Antibody variants against a bacterial transposon-transfer assisting protein

The target, transposon-transfer assisting protein: MGKFTVEEVNLMCVFEGQDRKGMIADIKNVIPHIQDSEMLELAGQVLGKLENMSDEEFAEIELEAAE

The starting antibody Fv, numbered sequentially along each chain: VH: EVQLVESGGGLVQPGGSLRLSCAASGFTLDNVLINWVRQAPGKGLEWVGEIFNWNDLEQTHYAESVKGRFTISRDDSKNSLYLQMNSLKTEDTAVYYCARFVYGDDDSDNEDDKKDPWGQGTTVTVSS VL: DIVMTQTPLSLSVTPGQPASISCKSSQSRLYELLPEGINWVLQKPGQSPQRLIYEVSNRVSGVPDRFSGSGSGTDFTLKISRVEAEDVGVYYCMQQSPPSTFGQGTKLEIK

The predicted pose of the binder on its target:
Amino acid sequence: MGKFTVEEVNLMCVFEGQDRKGMIADIKNVIPHIQDSEMLELAGQVLGKLENMSDEEFAEIELEAAE
Amino acid sequence: EVQLVESGGGLVQPGGSLRLSCAASGFTLDNVLINWVRQAPGKGLEWVGEIFNWNDLEQTHYAESVKGRFTISRDDSKNSLYLQMNSLKTEDTAVYYCARFVYGDDDSDNEDDKKDPWGQGTTVTVSS
Amino acid sequence: DIVMTQTPLSLSVTPGQPASISCKSSQSRLYELLPEGINWVLQKPGQSPQRLIYEVSNRVSGVPDRFSGSGSGTDFTLKISRVEAEDVGVYYCMQQSPPSTFGQGTKLEIK
């Protein structure tokens, strides 16, 4: 939570079940096909944060979709 | 009028290289998705790859059959895309198209922003 | 790669009658928050391809409303409510999750 906003965590939950590099690859694959500008911006922010962290930092993240 | 025009096709031997061009007019290459699609003689359509630019993000993706041999690039000063084809094989023989895929919505006033231009195609023949 | 399987591969239709083309994907590679990236593409004889439908059911600007797309998951359909002579050509479904893939094509003819 501290490294990601609630909206960012919700997006990451779409790609849950991946290691850090797998999630980066999946997000990169979908970015060209996102029409909604707010969703595209959100995906870019998550991608940037994922690229600037270690695998160990990623493993400490607990993903829970807000409901 | 929005338009894409391919060029650079020709006859080349297996193992050779060729660079195709896709010249855009009527729109800029920022914030657009461009696909390369090919069609072998008498066959169906095959996706080759794509290039997308959004702000500072540039993404390219390729079909497995061409990955490592083909490279898509852009030159904004010429408003053009390129398909660099290396290590060509006979199965690369095809008509090559570039196409803009637009995600349309109803709020654009410019009809040209809603169009999906495809080029006329350029023919590549790989034969020994 | 995701395989897109079209049925039928050939269709012969009397003008004014409906036509329906099925497309099945080998897997659903769709993310919950994102629209399904299924396109329908037509290549008329002697012409470059043109996209008719994007995101399963949205018509590209200028495409007649007799064309409609539907489906979800792995099963998608293109329908033409009343076939006209100008509709002849080969219809391809295409999925857009890289690496993108086309179906084999369905040839539509007028009988």
């Amino acid at each position: 939570m501290g490294k990601f906003t609630v909206e960012e965590v919700n997006l990451m939950c779409v790609f849950e079940g991946q290691d850090r590099k797998g999630m980066i690859a999946d997000i990169k694959n979908v970015i060209p096909h996102i029409q909604d500008s707010e969703m595209l911006e959100l995906a870019g922010q998550v991608l940037g944060k994922l690229e600037n962290m270690s695998d160990e930092e990623f493993a400490e993240i607990e993903l829970e979709a807000a409901e | 009028e929005v338009q894409l025009v391919e060029s650079g096709g020709g006859l080349v031997q297996p193992g050779g290289s060729l660079r195709l061009s896709c010249a855009a007019s009527g729109f800029t290459l920022d914030n657009v998705l461009i696909n390369w699609v090919r069609q072998a003689p008498g066959k169906g359509l095959e996706w080759v790859g794509e290039i997308f630019n959004w702000n500072d993000l540039e993404q390219t993706h390729y079909a497995e059959s061409v990955k490592g041999r083909f490279t898509i690039s852009r030159d904004d000063s010429k408003n053009s895309l390129y398909l660099q084809m290396n290590s060509l094989k006979t199965e690369d023989t095809a008509v090559y198209y570039c196409a803009r895929f637009v995600y349309g919505d109803d709020d654009s006033d410019n009809e040209d922003d809603k169009k999906d231009p495809w080029g006329q195609g350029t023919t590549v023949t790989v034969s020994s | 790669d995701i395989v897109m399987t079209q049925t039928p591969l050939s269709l012969s239709v009397t003008p004014g009658q409906p036509a329906s083309i099925s497309c099945k994907s080998s897997q659903s590679r769709l993310y919950e928050l994102l629209p399904e990236g299924i396109n329908w593409v037509l290549q008329k004889p002697g012409q470059s391809p043109q996209r008719l439908i994007y995101e399963v059911s949205n018509r590209v600007s200028g495409v007649p409303d007799r064309f409609s797309g539907s489906g979800s998951g792995t099963d998608f359909t293109l329908k033409i409510s009343r076939v006209e002579a100008e509709d002849v050509g080969v219809y391809y479904c295409m999925q857009q999750s890289p690496p993108s893939t086309f179906g084999q094509g369905t040839k539509l003819e007028i009988k």

All structures and mutation effects here are computed, and none is measured by experiment.

1. VH Glu50, in CDR-H2, hydrogen-bonds to target His33. Could E50A give the binder a tighter predicted hold? No, the modelled hold is looser, so the starting design remains the parent sequence, the best so far and the basis for the next mutation. The variant has no reliable pose, but alanine cannot make the side-chain hydrogen bond, which is the likely cost.

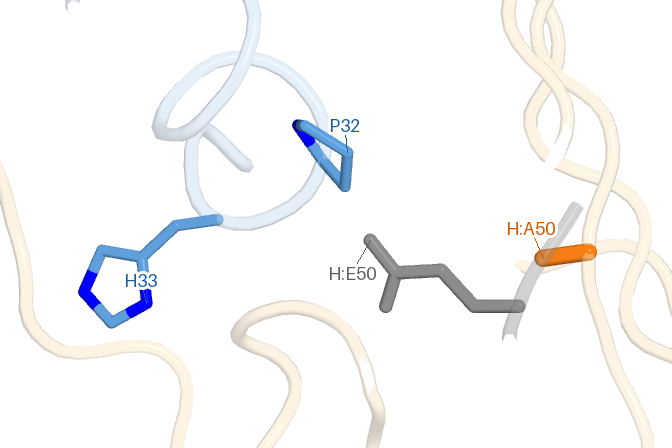
VH E50A beside target Pro32 and His33, with the old side chain in gray, the new one in orange and target residues in blue. The close-ups each come from a single predicted structure, whose polar contacts are dashed; the text goes by what most predictions agree on, which may be fewer bonds.

2. VH Leu33, in CDR-H1, grazes target Pro32 and His33. Does the L33I design lose or gain predicted affinity relative to the parent sequence? It is predicted to lose affinity, and leucine stays. The new contacts are uncertain. Isoleucine is the same size as leucine but branches closer to the backbone, so shape may matter here.

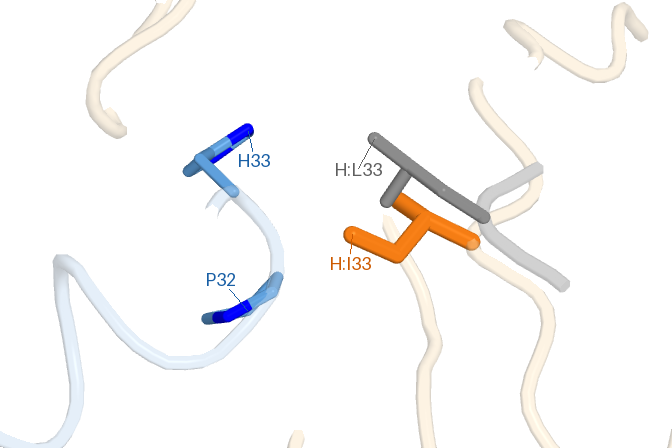
VH L33I beside target Pro32 and His33.

3. VH Tyr103, in CDR-H3, makes only light contact with target Pro32 and Gln35. Is Y103R a predicted gain-of-affinity mutation? Yes, computed affinity improves, and this design becomes the parent sequence. Arg103 packs against target Ile34, Gln35 and Leu40 and hydrogen-bonds to Ser37, while VL Pro98 leaves target Asn29. A long, flexible side chain with a polar tip seems to follow this target loop better than a rigid ring does.

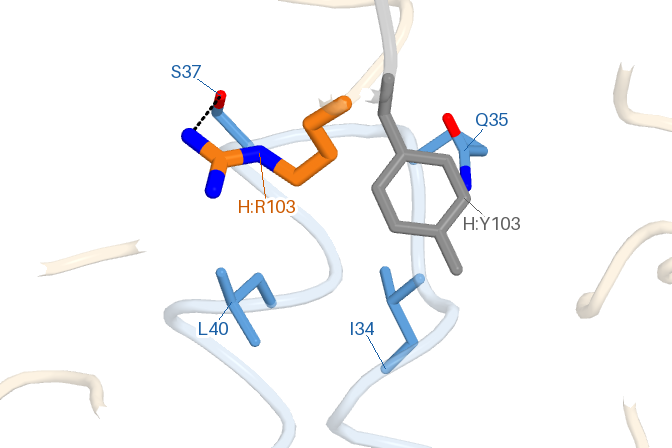
VH Y103R with target Ile34, Gln35, Ser37 and Leu40.

4. Could VH E50Q, which turns the glutamate bonded to target His33 into an amide, tighten the modelled hold? No, the predicted hold is far looser, and Glu50 stays. The variant cannot be placed on the target with confidence. Glutamine has nearly the same shape but no charge, which suggests that the histidine favors a carboxylate partner.

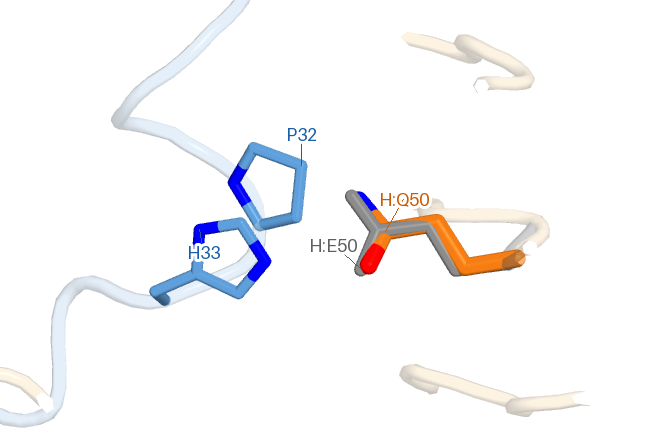
VH E50Q near target Pro32 and His33.

5. VL Leu30, in CDR-L1, has no consistent contact with the target. Does L30K lower or raise predicted affinity? It raises computed affinity and joins the parent sequence. Lys30 only brushes target Asp26, though their opposite charges may help. Elsewhere, VH Trp54 gains contact with target Ile31, VH Leu57 meets target Lys28, and VH Gln59 bonds to that lysine's backbone. VH Leu33 loses its packing with target Pro32, as does VL Leu34 with target Met39. The benefit may therefore be partly indirect.

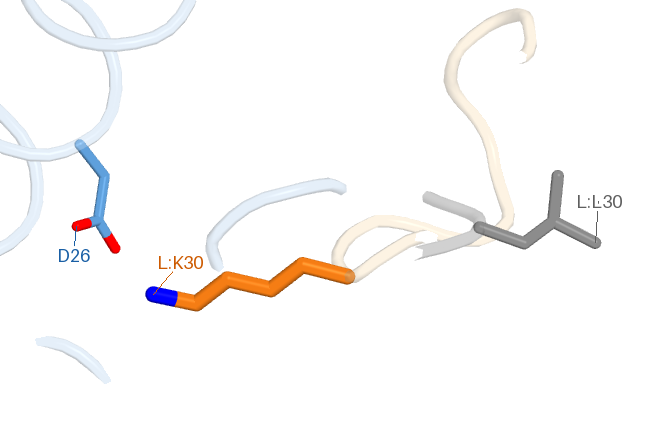
VL L30K with target Asp26.

6. VH Arg103 lies against target Ile34, Gln35 and Leu40 and bonds to Ser37. Is R103M expected to improve affinity? No, it reduces predicted affinity, and arginine is kept. Met103 just reaches target Gln35. VH Phe52 gains contact with target Leu40, but VH Glu50 and Trp54 lose some packing. Methionine is long and flexible, so the missing feature is probably the charged, hydrogen-bonding tip.

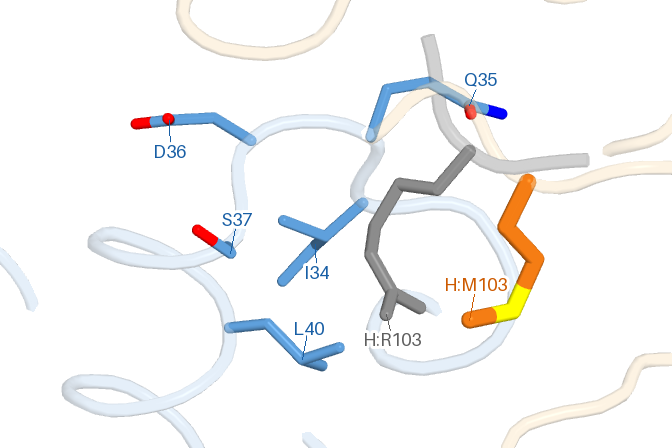
VH R103M with target Ile34, Gln35, Asp36, Ser37 and Leu40.

7. VH Leu33 sits at the edge of target Pro32 and His33. Could L33M give a firmer predicted grip? No, the modelled grip is much weaker, and the mutation is dropped. No dependable pose emerges. Methionine is also hydrophobic, so leucine's particular branched shape may be what this spot requires.

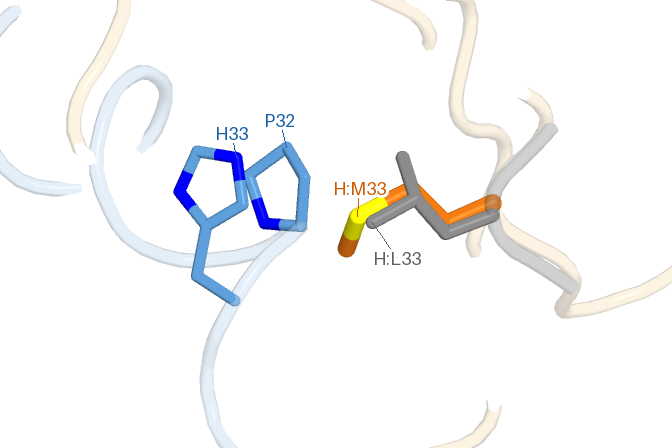
VH L33M beside target Pro32 and His33.

8. VH Phe52, in CDR-H2, rests on target Ile31 and Pro32 at the end of a helix. Does F52V lose or gain affinity in the model? It loses a great deal of predicted affinity, so Phe52 remains. The variant's placement is uncertain, but valine is probably too short to cover the hydrophobic surface under the ring.

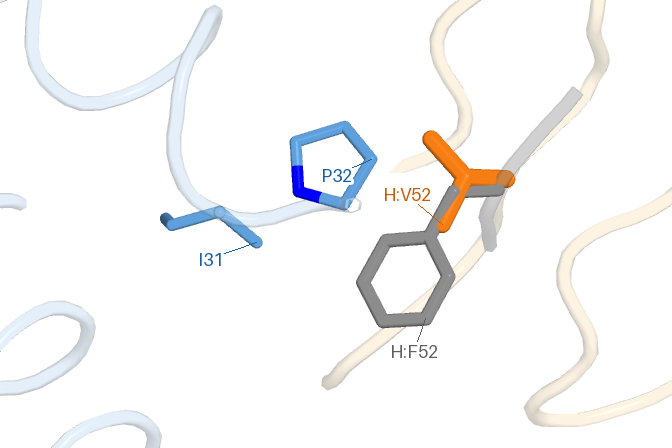
VH F52V with target Ile31 and Pro32.

9. Is VH F52Y, which adds a hydroxyl to the ring lying on target Ile31 and Pro32, a predicted gain-of-affinity mutation? No, computed affinity falls sharply, and the parent sequence stands. Tyr52 keeps both contacts. However, VH Glu50 loses packing with target His33, VH Trp54 loses target Ile31, and VH Asp105 loses its backbone bond to target Gln35. The hydroxyl may be hard to accommodate against a nonpolar surface, though the contacts alone do not explain so large a drop.

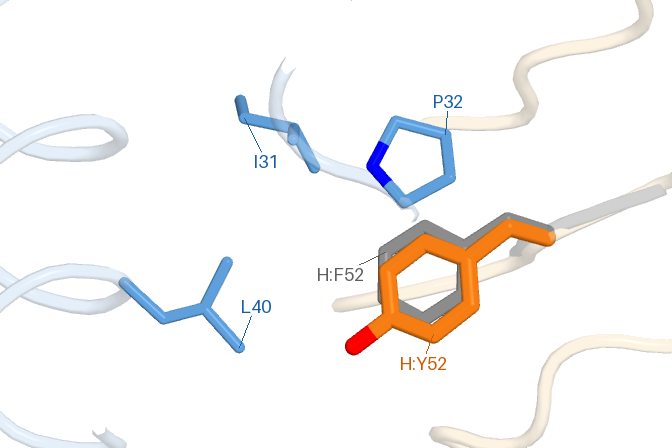
VH F52Y with target Ile31 and Pro32.

10. VH Arg103 spans target Ile34, Gln35, Ser37 and Leu40. Could R103K tighten the predicted hold? No, the modelled hold stays similar, and arginine is retained. Lys103 instead hydrogen-bonds to the backbone of target Pro32 and Ile34, suggesting that either positive side chain can find partners on this stretch. The same contacts disappear elsewhere as with VH F52Y, so those losses need not be costly in themselves.

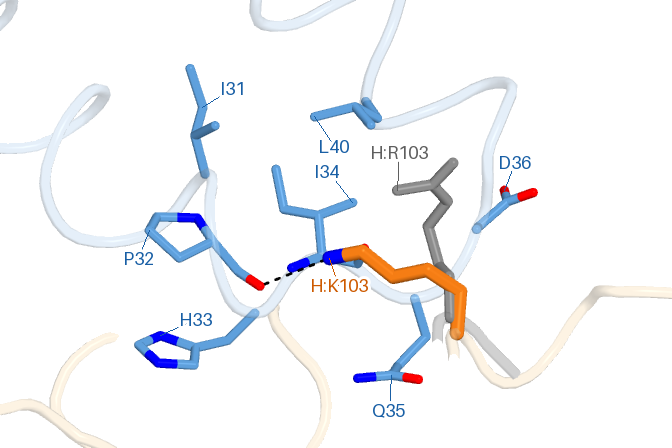
VH R103K with target Ile31 through Asp36 and Leu40.

11. VH Phe52 covers target Ile31 and Pro32. Does the F52L design lose or gain predicted affinity? The computed loss is large, and phenylalanine stays. There is no trustworthy pose to inspect. Leucine reaches farther than valine, yet it also falls short, and together with tyrosine these results point to a need for a flat, wholly nonpolar ring.

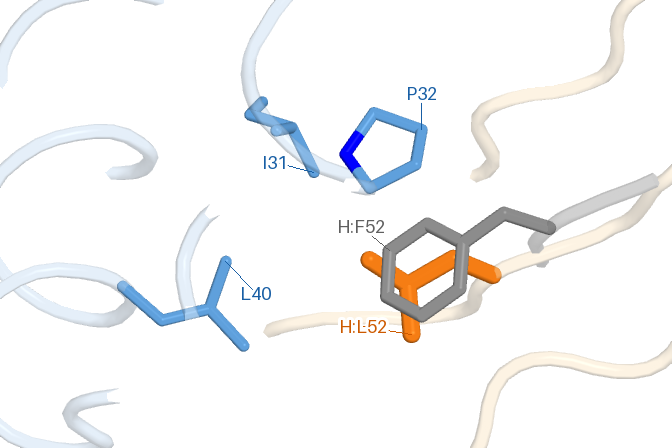
VH F52L with target Ile31, Pro32 and Leu40.

12. VH Leu33 only skims target Pro32 and His33. Does the larger side chain of L33F improve modelled affinity? No, it greatly reduces predicted affinity and is not carried forward. Its contacts cannot be assigned reliably. The ring may crowd the target or the neighboring binder loops, since light contact does not always mean spare room.

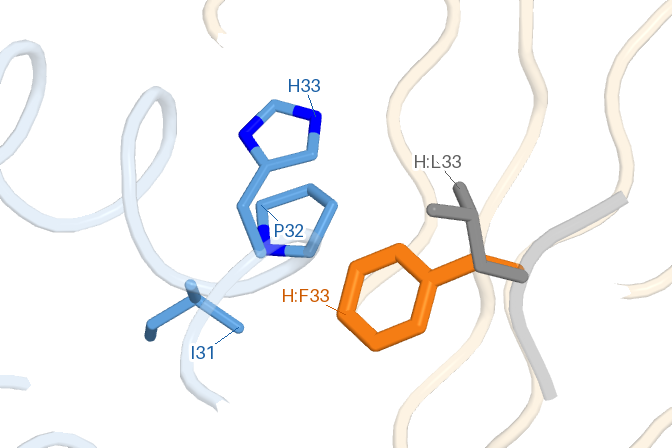
VH L33F beside target Ile31, Pro32 and His33.

13. VH Asp105, in CDR-H3, forms a backbone-to-backbone hydrogen bond with target Gln35. It also packs against target Asp36, despite their like charges, and against Ser37, bonding to the serine's side chain and backbone. Could D105P give a tighter predicted hold? No, the modelled hold loosens, and Asp105 stays. Pro105 keeps only a faint contact with target Gln35, and VH Glu50 and Trp54 lose packing, although VH Phe52 gains target Leu40. Proline has neither a backbone NH nor a polar side chain, and the lost bonds probably outweigh any relief from charge repulsion.

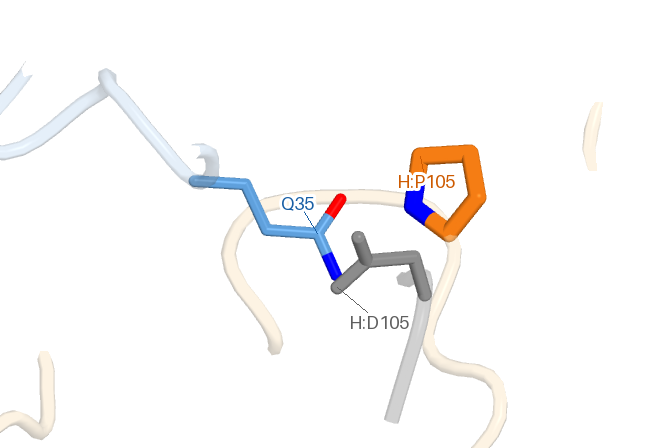
VH D105P with target Gln35.

14. VL Pro98, in CDR-L3, now rests against target His33. Does P98A lose or gain computed affinity? It gains predicted affinity, and this design becomes the parent sequence. Ala98 lightly touches target Asn29 and His33. VH Leu33 regains packing with target Pro32, while VH Trp54 loses target Ile31 and VL Gln96 loses its backbone bond to target His33. These contacts offer no clear explanation, though a less constrained loop may let the binder settle better.

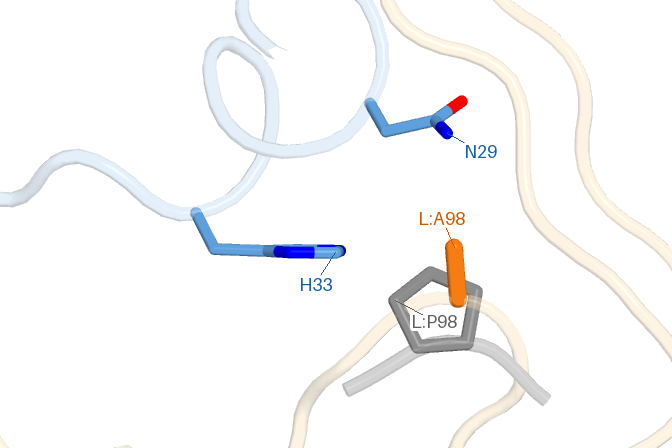
VL P98A with target Asn29 and His33.

15. VH Arg103 still packs along target Ile34, Gln35 and Leu40 and bonds to Ser37. Is R103Y, a return to the starting residue, a predicted gain in this parent sequence? No, computed affinity drops steeply, and arginine stays. Tyr103 packs only against target Gln35, while VH Leu33 loses target Pro32 and VL Leu34 loses target Val14. The preference for a flexible, positive side chain appears to persist alongside the VL mutations.

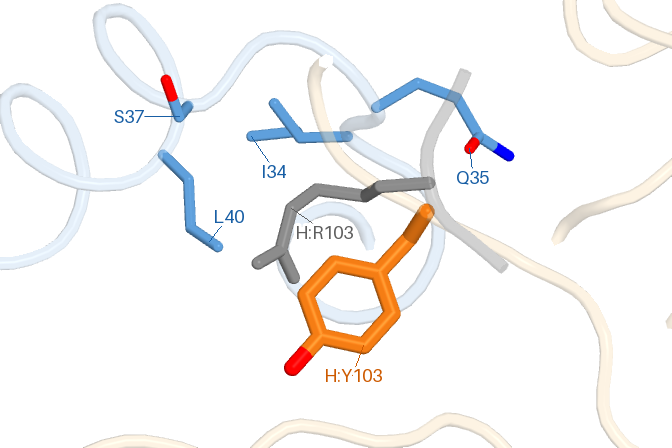
VH R103Y with target Ile34, Gln35, Ser37 and Leu40.

16. VL Ser97, in CDR-L3, has a glancing contact with target His33. Could S97L strengthen the modelled hold? No, the predicted hold is about the same, and serine is kept. Leu97 merely brushes target Asn29 and His33. VH Trp54, Leu57 and Gln59 pick up contacts with target Ser37, Gly44 and Ile31, respectively, but VH Glu50 lets go of target His33 and VH Trp54 leaves target Gly44. The gains and losses may cancel.

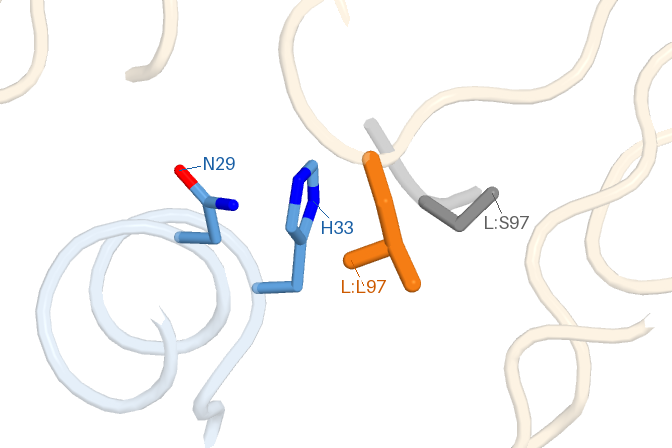
VL S97L with target Asn29 and His33.

17. In the current parent sequence, VH Glu50 both packs against and hydrogen-bonds to target His33. Does E50Q lose or gain predicted affinity in this setting? It loses heavily in the model, so glutamate remains. Gln50 lies against target Pro32 instead, and VH Trp54 and Leu57 lose packing. A new bond from VH Arg103 to the backbone of target Gln35 and contact between VL Leu34 and target Met39 do not compensate. The carboxylate again seems to help seat CDR-H2.

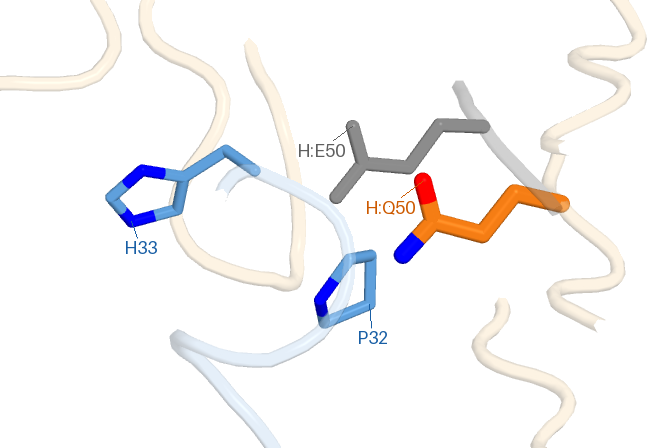
VH E50Q with target Pro32 and His33.

18. VH Leu33 now packs against target Pro32. Is L33D a predicted gain-of-affinity mutation? No, computed affinity is far lower, and the parent sequence is unchanged. Asp33 hardly reaches the proline, and the binder shifts on the target. VL Gln96 gains target Pro32, but VH Trp54 loses target Glu41 and Gly44, and VH Leu57 loses target Lys28. A short, charged side chain probably suits this nonpolar contact poorly.

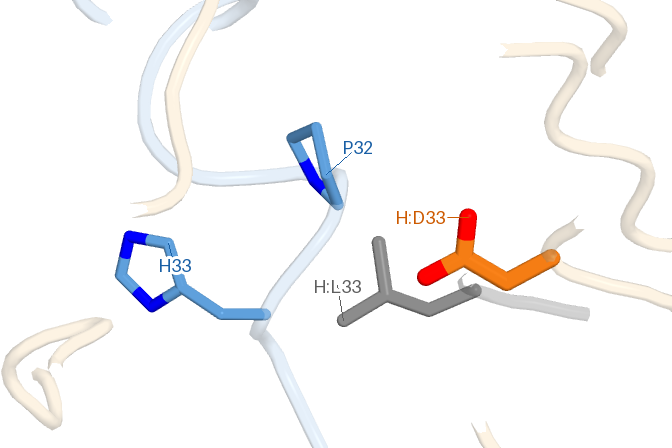
VH L33D beside target Pro32 and His33.

The best design overall is design 14, which carries VH Y103R, VL L30K and VL P98A: VH: EVQLVESGGGLVQPGGSLRLSCAASGFTLDNVLINWVRQAPGKGLEWVGEIFNWNDLEQTHYAESVKGRFTISRDDSKNSLYLQMNSLKTEDTAVYYCARFVRGDDDSDNEDDKKDPWGQGTTVTVSS VL: DIVMTQTPLSLSVTPGQPASISCKSSQSRKYELLPEGINWVLQKPGQSPQRLIYEVSNRVSGVPDRFSGSGSGTDFTLKISRVEAEDVGVYYCMQQSAPSTFGQGTKLEIK

It is predicted to bind far better than the starting design, and its interface is modelled with moderate confidence.

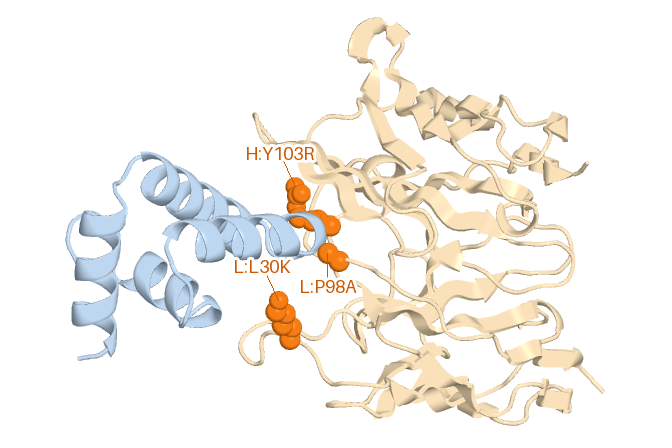
The whole final complex, with the target in pale blue, the binder in pale orange and the side chains that differ from the start as orange spheres.

The predictions favor a binder that fits closely around target Ile31, Pro32 and His33. That means phenylalanine at VH 52 for the nonpolar surface, leucine at VH 33 beside the proline, and glutamate at VH 50 to bond with the histidine. Along target Ile34 to Ser37, they favor hydrogen bonding, supplied by VH Asp105 and by a long, positive side chain at VH 103, where lysine does about as well as arginine. They also favor lysine at VL 30, near target Asp26, and alanine over proline at VL 98, although neither makes much direct contact.

Aromatic and aliphatic side chains complete the modelled interface. VH Trp54 and Leu57 lie along the target helix bearing Leu40 to Leu47, while VL Tyr31, Leu33 and Leu34 cover the patch formed by target Val14, Phe15 and Val30. These binder positions are not varied here, so their preferences remain untested.

The predictions argue against removing the charge at VH 50, shrinking the side chain or adding a hydroxyl at VH 52, placing methionine or tyrosine at VH 103, and putting proline at VH 105. They also disfavor every replacement tried for VH Leu33, which shows how much a residue with little direct contact can matter to the modelled fit.